The starting design was a 113-residue nanobody with no well-defined position on its target, a MarR-family DNA-binding transcriptional regulator from Eubacteriales. All structures and binding outcomes here came from computation, not measurement.

Target sequence: MLPILSYVQHYKKYHAARFEVASVQYGLNQLEIDILLFLHNNPDCRTASDICRYRGLAKSNVSAAVERLRARGVLTVSPAPDNRRQRLLGFAPDALPMVAVLADIQRCSLEPLFAGFTAQEQQTLQDYLRRMDANLLRELNKE

Starting nanobody: DVQLQASGGGSVQAGGSLRLSCVASQNIFPNSTAGWYRQVPGSQRERVALIFDSLTNYAGSVEGRFTISRDNAKNSIYLQMNNLKPEDSAVYYCRAKSVNEYWGQGTQVTVSS

Predicted structure:
Amino acid sequence: MLPILSYVQHYKKYHAARFEVASVQYGLNQLEIDILLFLHNNPDCRTASDICRYRGLAKSNVSAAVERLRARGVLTVSPAPDNRRQRLLGFAPDALPMVAVLADIQRCSLEPLFAGFTAQEQQTLQDYLRRMDANLLRELNKE
Amino acid sequence: DVQLQASGGGSVQAGGSLRLSCVASQNIFPNSTAGWYRQVPGSQRERVALIFDSLTNYAGSVEGRFTISRDNAKNSIYLQMNNLKPEDSAVYYCRAKSVNEYWGQGTQVTVSS
């Protein structure tokens, strides 16, 4: 099996297991956790369309999850200053501690994956993954 | 292979306390979702408490009475059970999960009225 395919399969399982306690504690499913982490890690990406594009997720699933998060007071939705039809997502202040916990879990889950790597190797790997992801996003946007 | 060994069960009067221990044969708890589950014969196992990193979660029926903790130096997790009730009687199993899932053999807790 190609190493990248094996890694993706193993990482999905690893990721899900590491968020099990948070999922139960906060009553969040995996899609909701992924959305919150995406918004946390990408503060310039503030629309449901951004989530769909960068995560490769179905618009209906993202819209439903965003609405559930808004309804429970985790996300806020406001019109963009220069385009009232565009809806910008943000975190409700009361949700910030929960988002910080999720972000810490993600950070701690990624650190062991770099065991045995030098700082230069980590930087090179991140650069290569960034390049691969850019190529992948171009493929996903083709018609 | 990883083995989990549960201990600390026993018989106690209602209102009493017990402390369960689970020792792993390898250092797996820092990188795992760990927890305690319990089972009464004829029923499915139910979650009692979970721990990962600094985050904990408890079943509503035990919240405020039970405390899960982890000691990475001893490769162990614990469940402190206070103010025990007859409905807490069950076999208690420890679990660790990351890519693989490991279960202890169970330890019996019996609470008499």

Each trial made substitutions in the baseline, the best binder up to that point. Residues are numbered sequentially along each chain rather than by an antibody scheme, and CDR1, CDR2 and CDR3 are the nanobody's variable loops.

## Trial 1: N31D/L50P

The N31D/L50P variant was predicted to bind less tightly than the baseline. It added a negative charge to CDR1 and a backbone-restricting proline to CDR2. Neither design could be placed reliably, so contacts offered no explanation, and the pair was dropped.

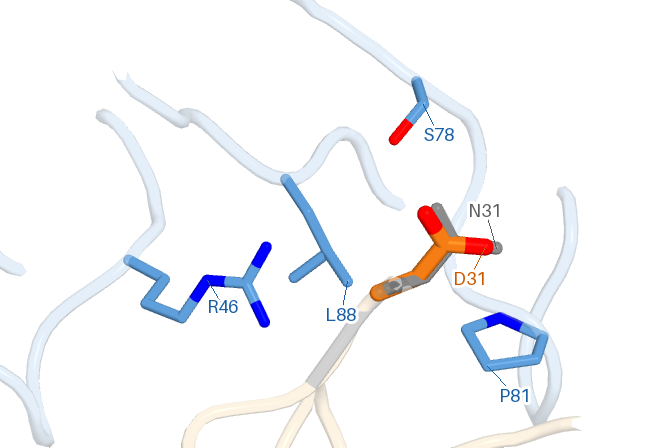
N31D near target R46, S78, P81 and L88, with the old binder overlaid on the new pose, the old side chain in gray, the new one in orange and target residues in blue. Each close-up shows one of several predicted models, with close polar atoms joined by dashes; the text follows the consensus of the predictions, so the two can differ.

## Trial 2: L50V

The binder received L50V, and predicted binding declined. Valine kept this CDR2 position hydrophobic but shortened its reach. That may have mattered, though the pose remained too uncertain to tell. Leucine stayed.

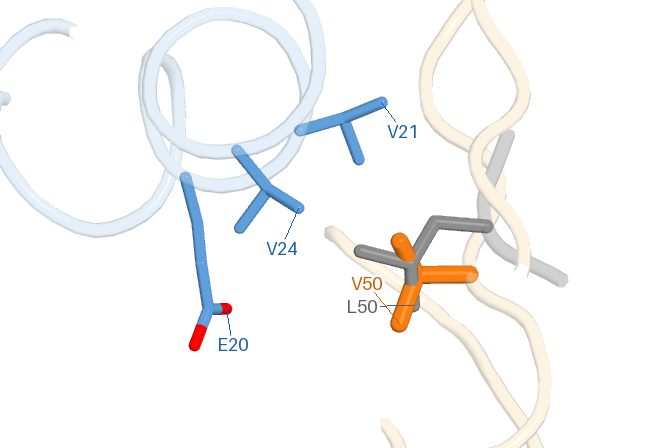
L50V beside target E20, V21 and V24.

## Trial 3: T33V/A34S

Carrying T33V/A34S, the binder formed a weaker modelled interaction than the baseline. The pair removed a hydroxyl from one CDR1 position and added one to the next. Without a settled pose, neither could be tied to a contact, and both were discarded.

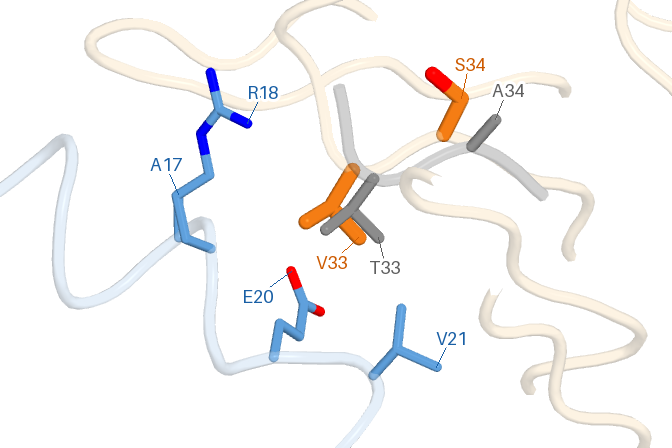
T33V/A34S with target A17, R18, E20 and V21.

## Trial 4: S98I

The model indicated that S98I strengthened the interface. With a branched hydrocarbon replacing a small polar side chain in CDR3, the nanobody took up a well-defined pose, in which I98 lay against target Y14. Covering that aromatic ring plausibly gave the loop an anchor that serine could not supply. This variant became the baseline.

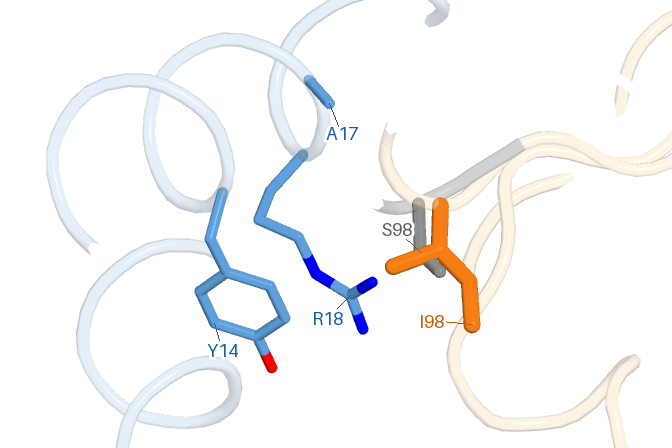
S98I with target Y14, A17 and R18.

## Trial 5: A34V/K97S/I98S

Predicted binding by the A34V/K97S/I98S variant trailed that of the baseline. Beforehand, binder A34 had no consistent contact, K97 grazed target E20, and I98 rested on target Y14. Afterwards the pose was uncertain again. Losing the isoleucine was a likely contributor, although the other substitutions could have added to the decline. None was kept.

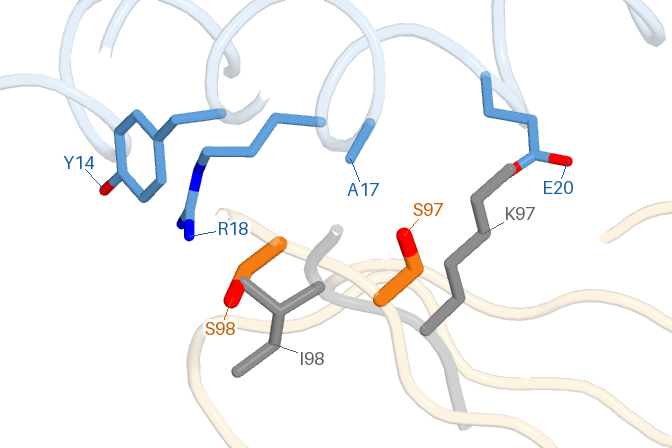
I98S and K97S near target Y14, A17, R18 and E20.

## Trial 6: L50T

Taken alone, L50T was expected to make binding much weaker than the baseline's. The leucine had packed against target V21, and with the shorter, more polar threonine the binder lost its clear placement. Together with the earlier valine result, this suggested that position 50 needed length as well as hydrophobicity. Leucine was retained.

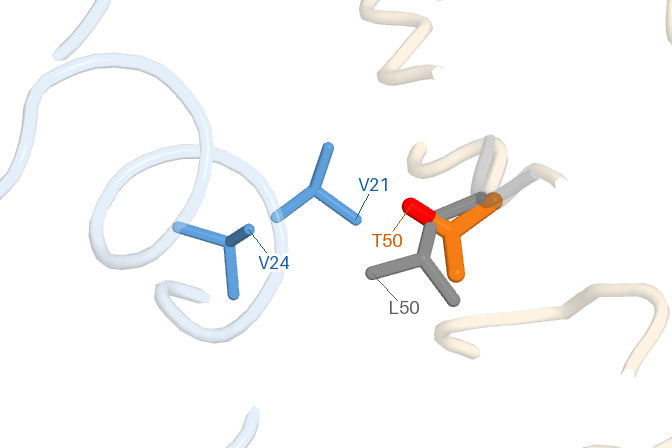
L50T near target V21 and V24, with the variant overlaid on the earlier design's pose.

## Trial 7: N31L/T56S/I98M

The next change was N31L/T56S/I98M, and computed binding fell sharply. In the baseline, N31 made a backbone hydrogen bond with target R18, T56 brushed target V21 and Q25, and I98 met target Y14. The variant had no reliable pose and was dropped. Flexible methionine may have been a poorer anchor than isoleucine, but the three effects could not be separated.

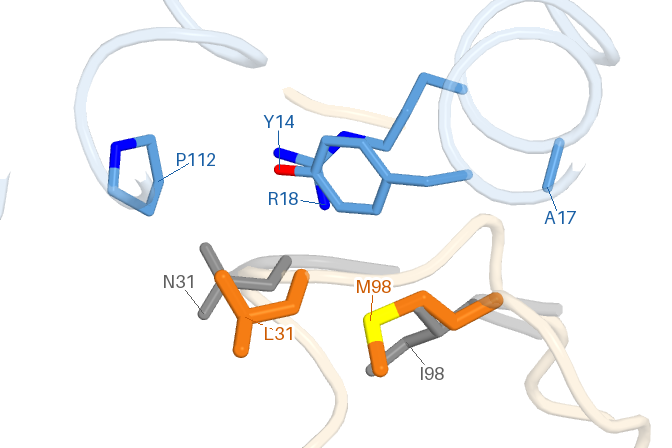
N31L and I98M with target Y14, A17, R18 and P112.

## Trial 8: R95Y

With R95Y, the binder's predicted interaction was weaker than the baseline's. R95 in CDR3 had formed a salt bridge with target E20, which uncharged tyrosine could not reproduce. That loss probably explained why the pose became uncertain, and arginine stayed.

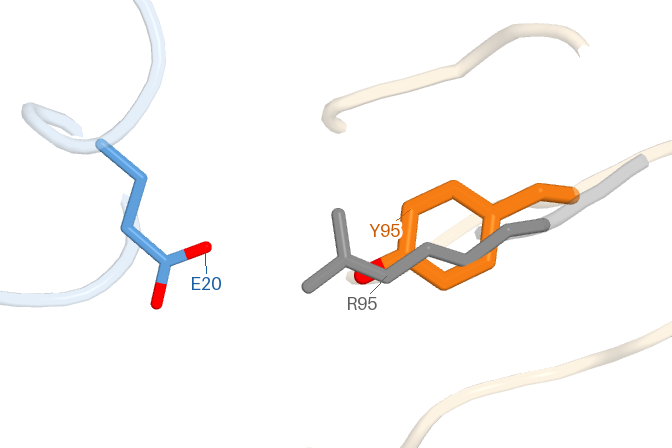
R95Y beside target E20.

## Trial 9: D53N/R95Q

According to the model, D53N/R95Q weakened the interface. D53N removed a negative CDR2 charge close to the equally negative target D104, in principle a relief, while R95Q gave up the salt bridge to target E20. No clear pose remained, perhaps because the lost attraction outweighed any benefit. The pair was set aside.

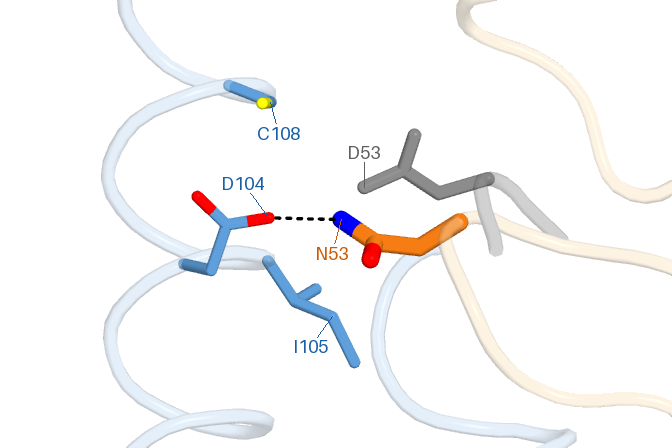
D53N with target D104, I105 and C108.

## Trial 10: P30L

Computed binding by the P30L variant resembled that of the baseline. Neither proline nor leucine made lasting contact from this CDR1 position, so the extra hydrophobic surface apparently went unused. The baseline kept its proline.

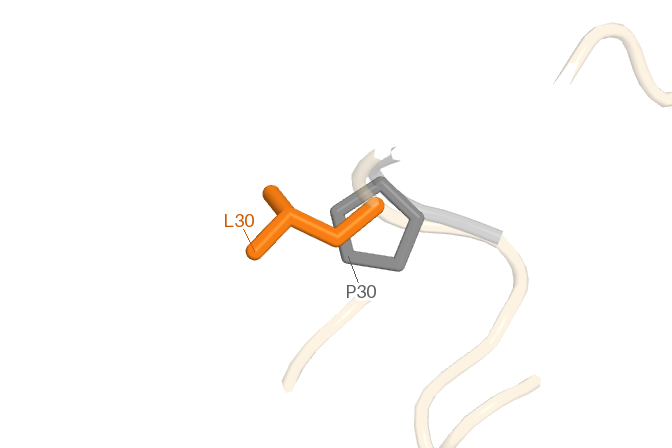
P30L, with no target residue close enough to draw.

## Trial 11: L55T

On its own, L55T was predicted to loosen binding greatly. L55 in CDR2 had nestled among target V21, A22 and Y26, a largely hydrophobic patch well suited to leucine. Threonine was probably too short and polar to cover it. The variant lacked a settled pose and was discarded.

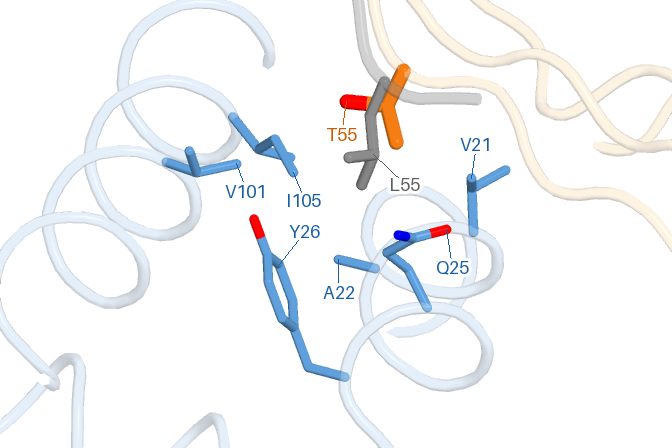
L55T among target V21, A22, Q25, Y26, V101 and I105.

## Trial 12: D53S/N57H

CDR2 received D53S/N57H, and predicted binding improved greatly. Where D53 had put a like charge near target D104, neutral serine made only light contact. H57 preserved the asparagine's packing against target V24 and hydrogen bond to target Q25, though it no longer packed against the latter. Elsewhere, binder I98 gained a backbone hydrogen bond with target R18.

Relief of charge repulsion was a plausible explanation, this time with the binder's R95 still in place, but neither substitution was tested alone. Both entered the baseline.

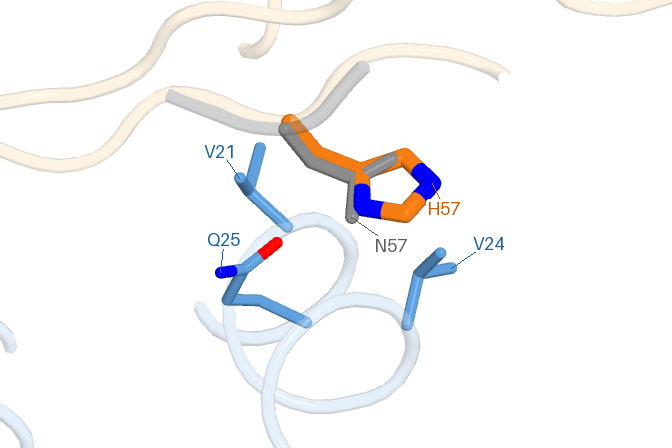
N57H with target V21, V24 and Q25.

## Trial 13: N31D

Carrying N31D, the binder formed a far weaker modelled interaction than the baseline. Asparagine had hydrogen-bonded to target Y14, whereas aspartate made a backbone hydrogen bond with target R18. Binder K97 gained packing against target A17, but binder I98 lost its backbone bond with target R18. A charged side chain unable to donate a hydrogen bond may have suited the surroundings of the tyrosine poorly. The substitution was dropped.

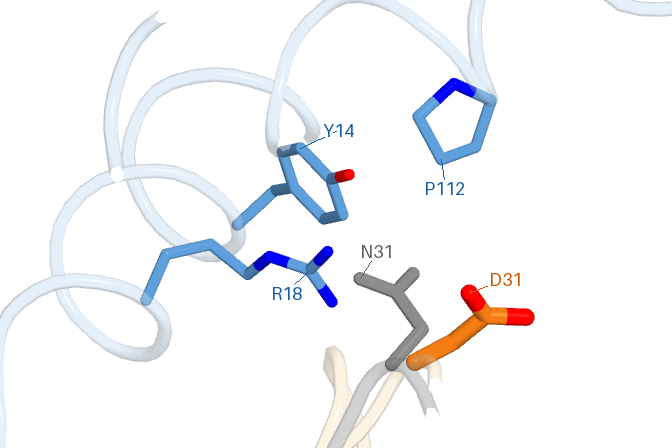
N31D with target Y14, R18 and P112.

## Trial 14: N31M

In the model, N31M strengthened the interface. Methionine traded the hydrogen bond to target Y14 for packing against target Y14 and P112, plus a backbone hydrogen bond with target R18. Its long, flexible, nonpolar side chain seemed well matched to the two rings.

Other contacts shifted too. Binder T33 gained a hydrogen bond to target R18, binder L50 reached target E20, and binder F52 exchanged contact with target V21 for target S109. This became the new baseline.

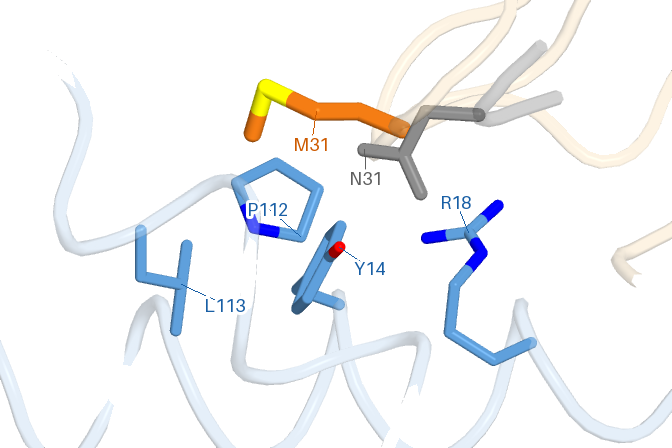
N31M with target Y14, R18, P112 and L113.

## Trial 15: K97S

Predicted binding by the K97S variant fell far behind that of the baseline. Lysine had lain against target A17 and made a backbone hydrogen bond with target R18, which serine merely skimmed. Binder F52 regained target V21, but three recent gains vanished: M31 against target Y14, T33's bond to target R18, and L50 against target E20. The lysine's long carbon chain may therefore have helped seat the neighbouring loops. K97 stayed.

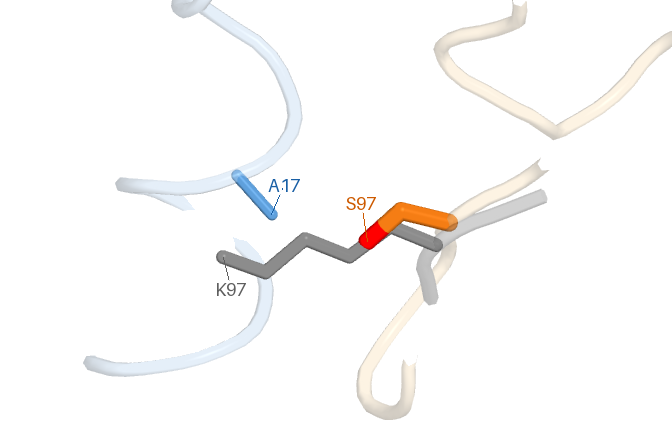
K97S beside target A17.

## Trial 16: R95L/K97R/V99S

The R95L/K97R/V99S variant was expected to bind much less tightly than the baseline. It altered the CDR3 residues responsible for the salt bridge to target E20 (R95), contact with target A17 and R18 (K97), and packing against target K13 and Y14 (V99). The pose became uncertain, consistent with earlier replacements of R95, although any of the three could have contributed. All were discarded.

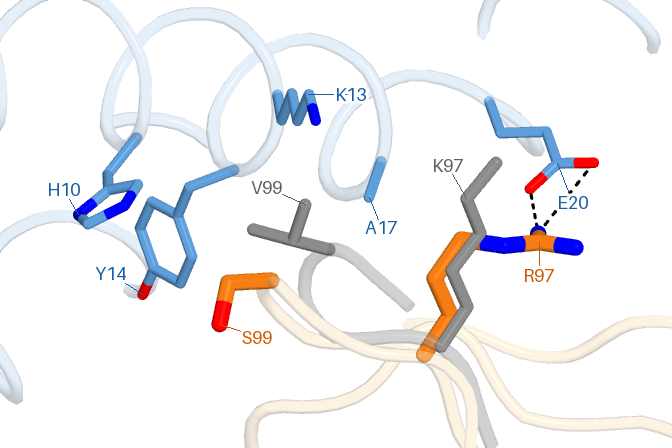
K97R and V99S with target H10, K13, Y14, A17 and E20.

## Trial 17: E101D

The substitution E101D brought a steep decline in computed binding. It shortened an acidic CDR3 side chain, and neither version touched the target consistently. Binder L55 gained packing against target Q25, while T33 lost its bond to target R18 and L50 its contact with target E20. An indirect effect on loop shape was possible, but direct contacts did not explain the result. The baseline was unchanged.

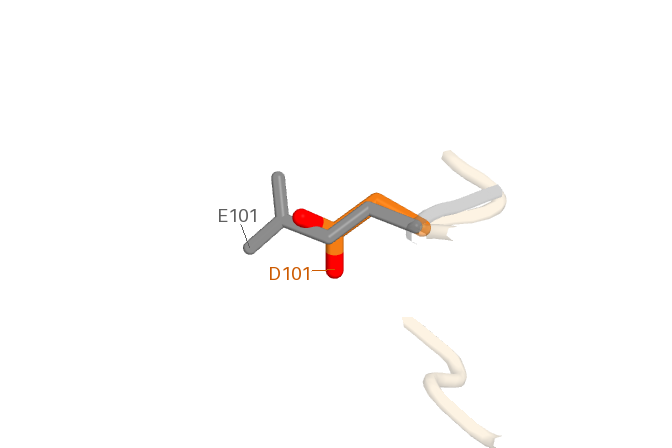
E101D, with no target residue near enough to show.

## Trial 18: F29L/N100R/E101D

With F29L/N100R/E101D, the binder formed a stronger predicted interaction than the baseline. None of these positions, one in CDR1 and two in CDR3, held a steady target contact before or after. Instead, binder P30 came to rest on target P112, and binder L55 on target Q25.

Since E101D alone had been costly, F29L, N100R or both apparently compensated for it, perhaps by reshaping the loops. All three were kept.

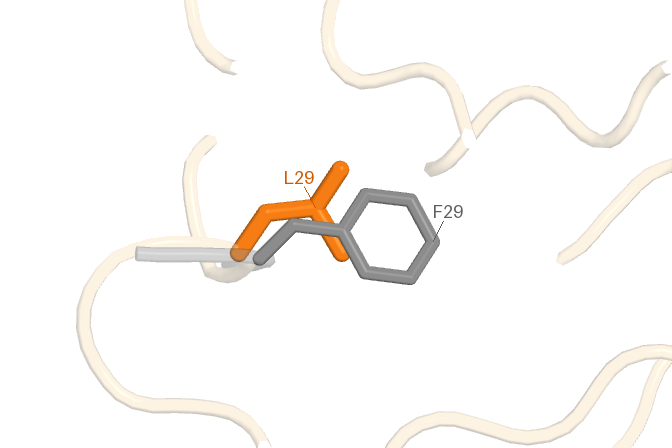
F29L, with no target residue within drawing range.

## The final design and its interface

The best design came from trial 18 and carried F29L/N31M/D53S/N57H/S98I/N100R/E101D. It had a well-defined pose on the target's helices and was predicted to bind far better than the start.

Final nanobody: DVQLQASGGGSVQAGGSLRLSCVASQNILPMSTAGWYRQVPGSQRERVALIFSSLTHYAGSVEGRFTISRDNAKNSIYLQMNNLKPEDSAVYYCRAKIVRDYWGQGTQVTVSS

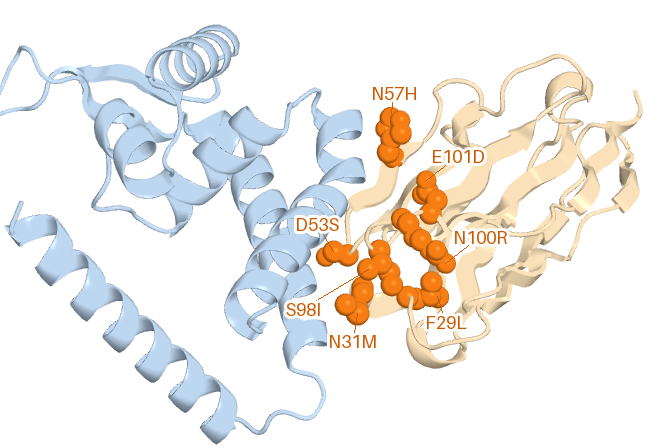
The whole final complex, with the target in pale blue, the binder in pale orange and side chains that differ from the start as orange spheres.

The predictions favored hydrophobic side chains with enough reach to cover two areas. In the first, binder M31, I98 and V99 gathered around target Y14, while binder P30 and M31 met target P112. In the second, binder L50 and L55 covered the surface around target V21, and the binder's aromatic F52 lay nearby against target I105, C108 and S109. Single substitutions supported methionine at 31, isoleucine at 98 and leucine at both 50 and 55, whereas F52 was never varied.

Around that packing, the favored binder matched the target's polar groups. It set positive R95 opposite target E20, and small, neutral S53 in a hydrogen bond with target D104. Binder T33 and H57 hydrogen-bonded to target R18 and Q25 respectively, and binder M31, K97 and I98 made backbone hydrogen bonds with target R18.

The predictions argued against shorter or more polar residues at binder positions 50 and 55, serine at 97 or 98, losing the arginine at 95, and aspartate at 31 and probably at 53. They also favored judging residues outside the interface in combination, since E101D was harmful alone yet belonged to the best design.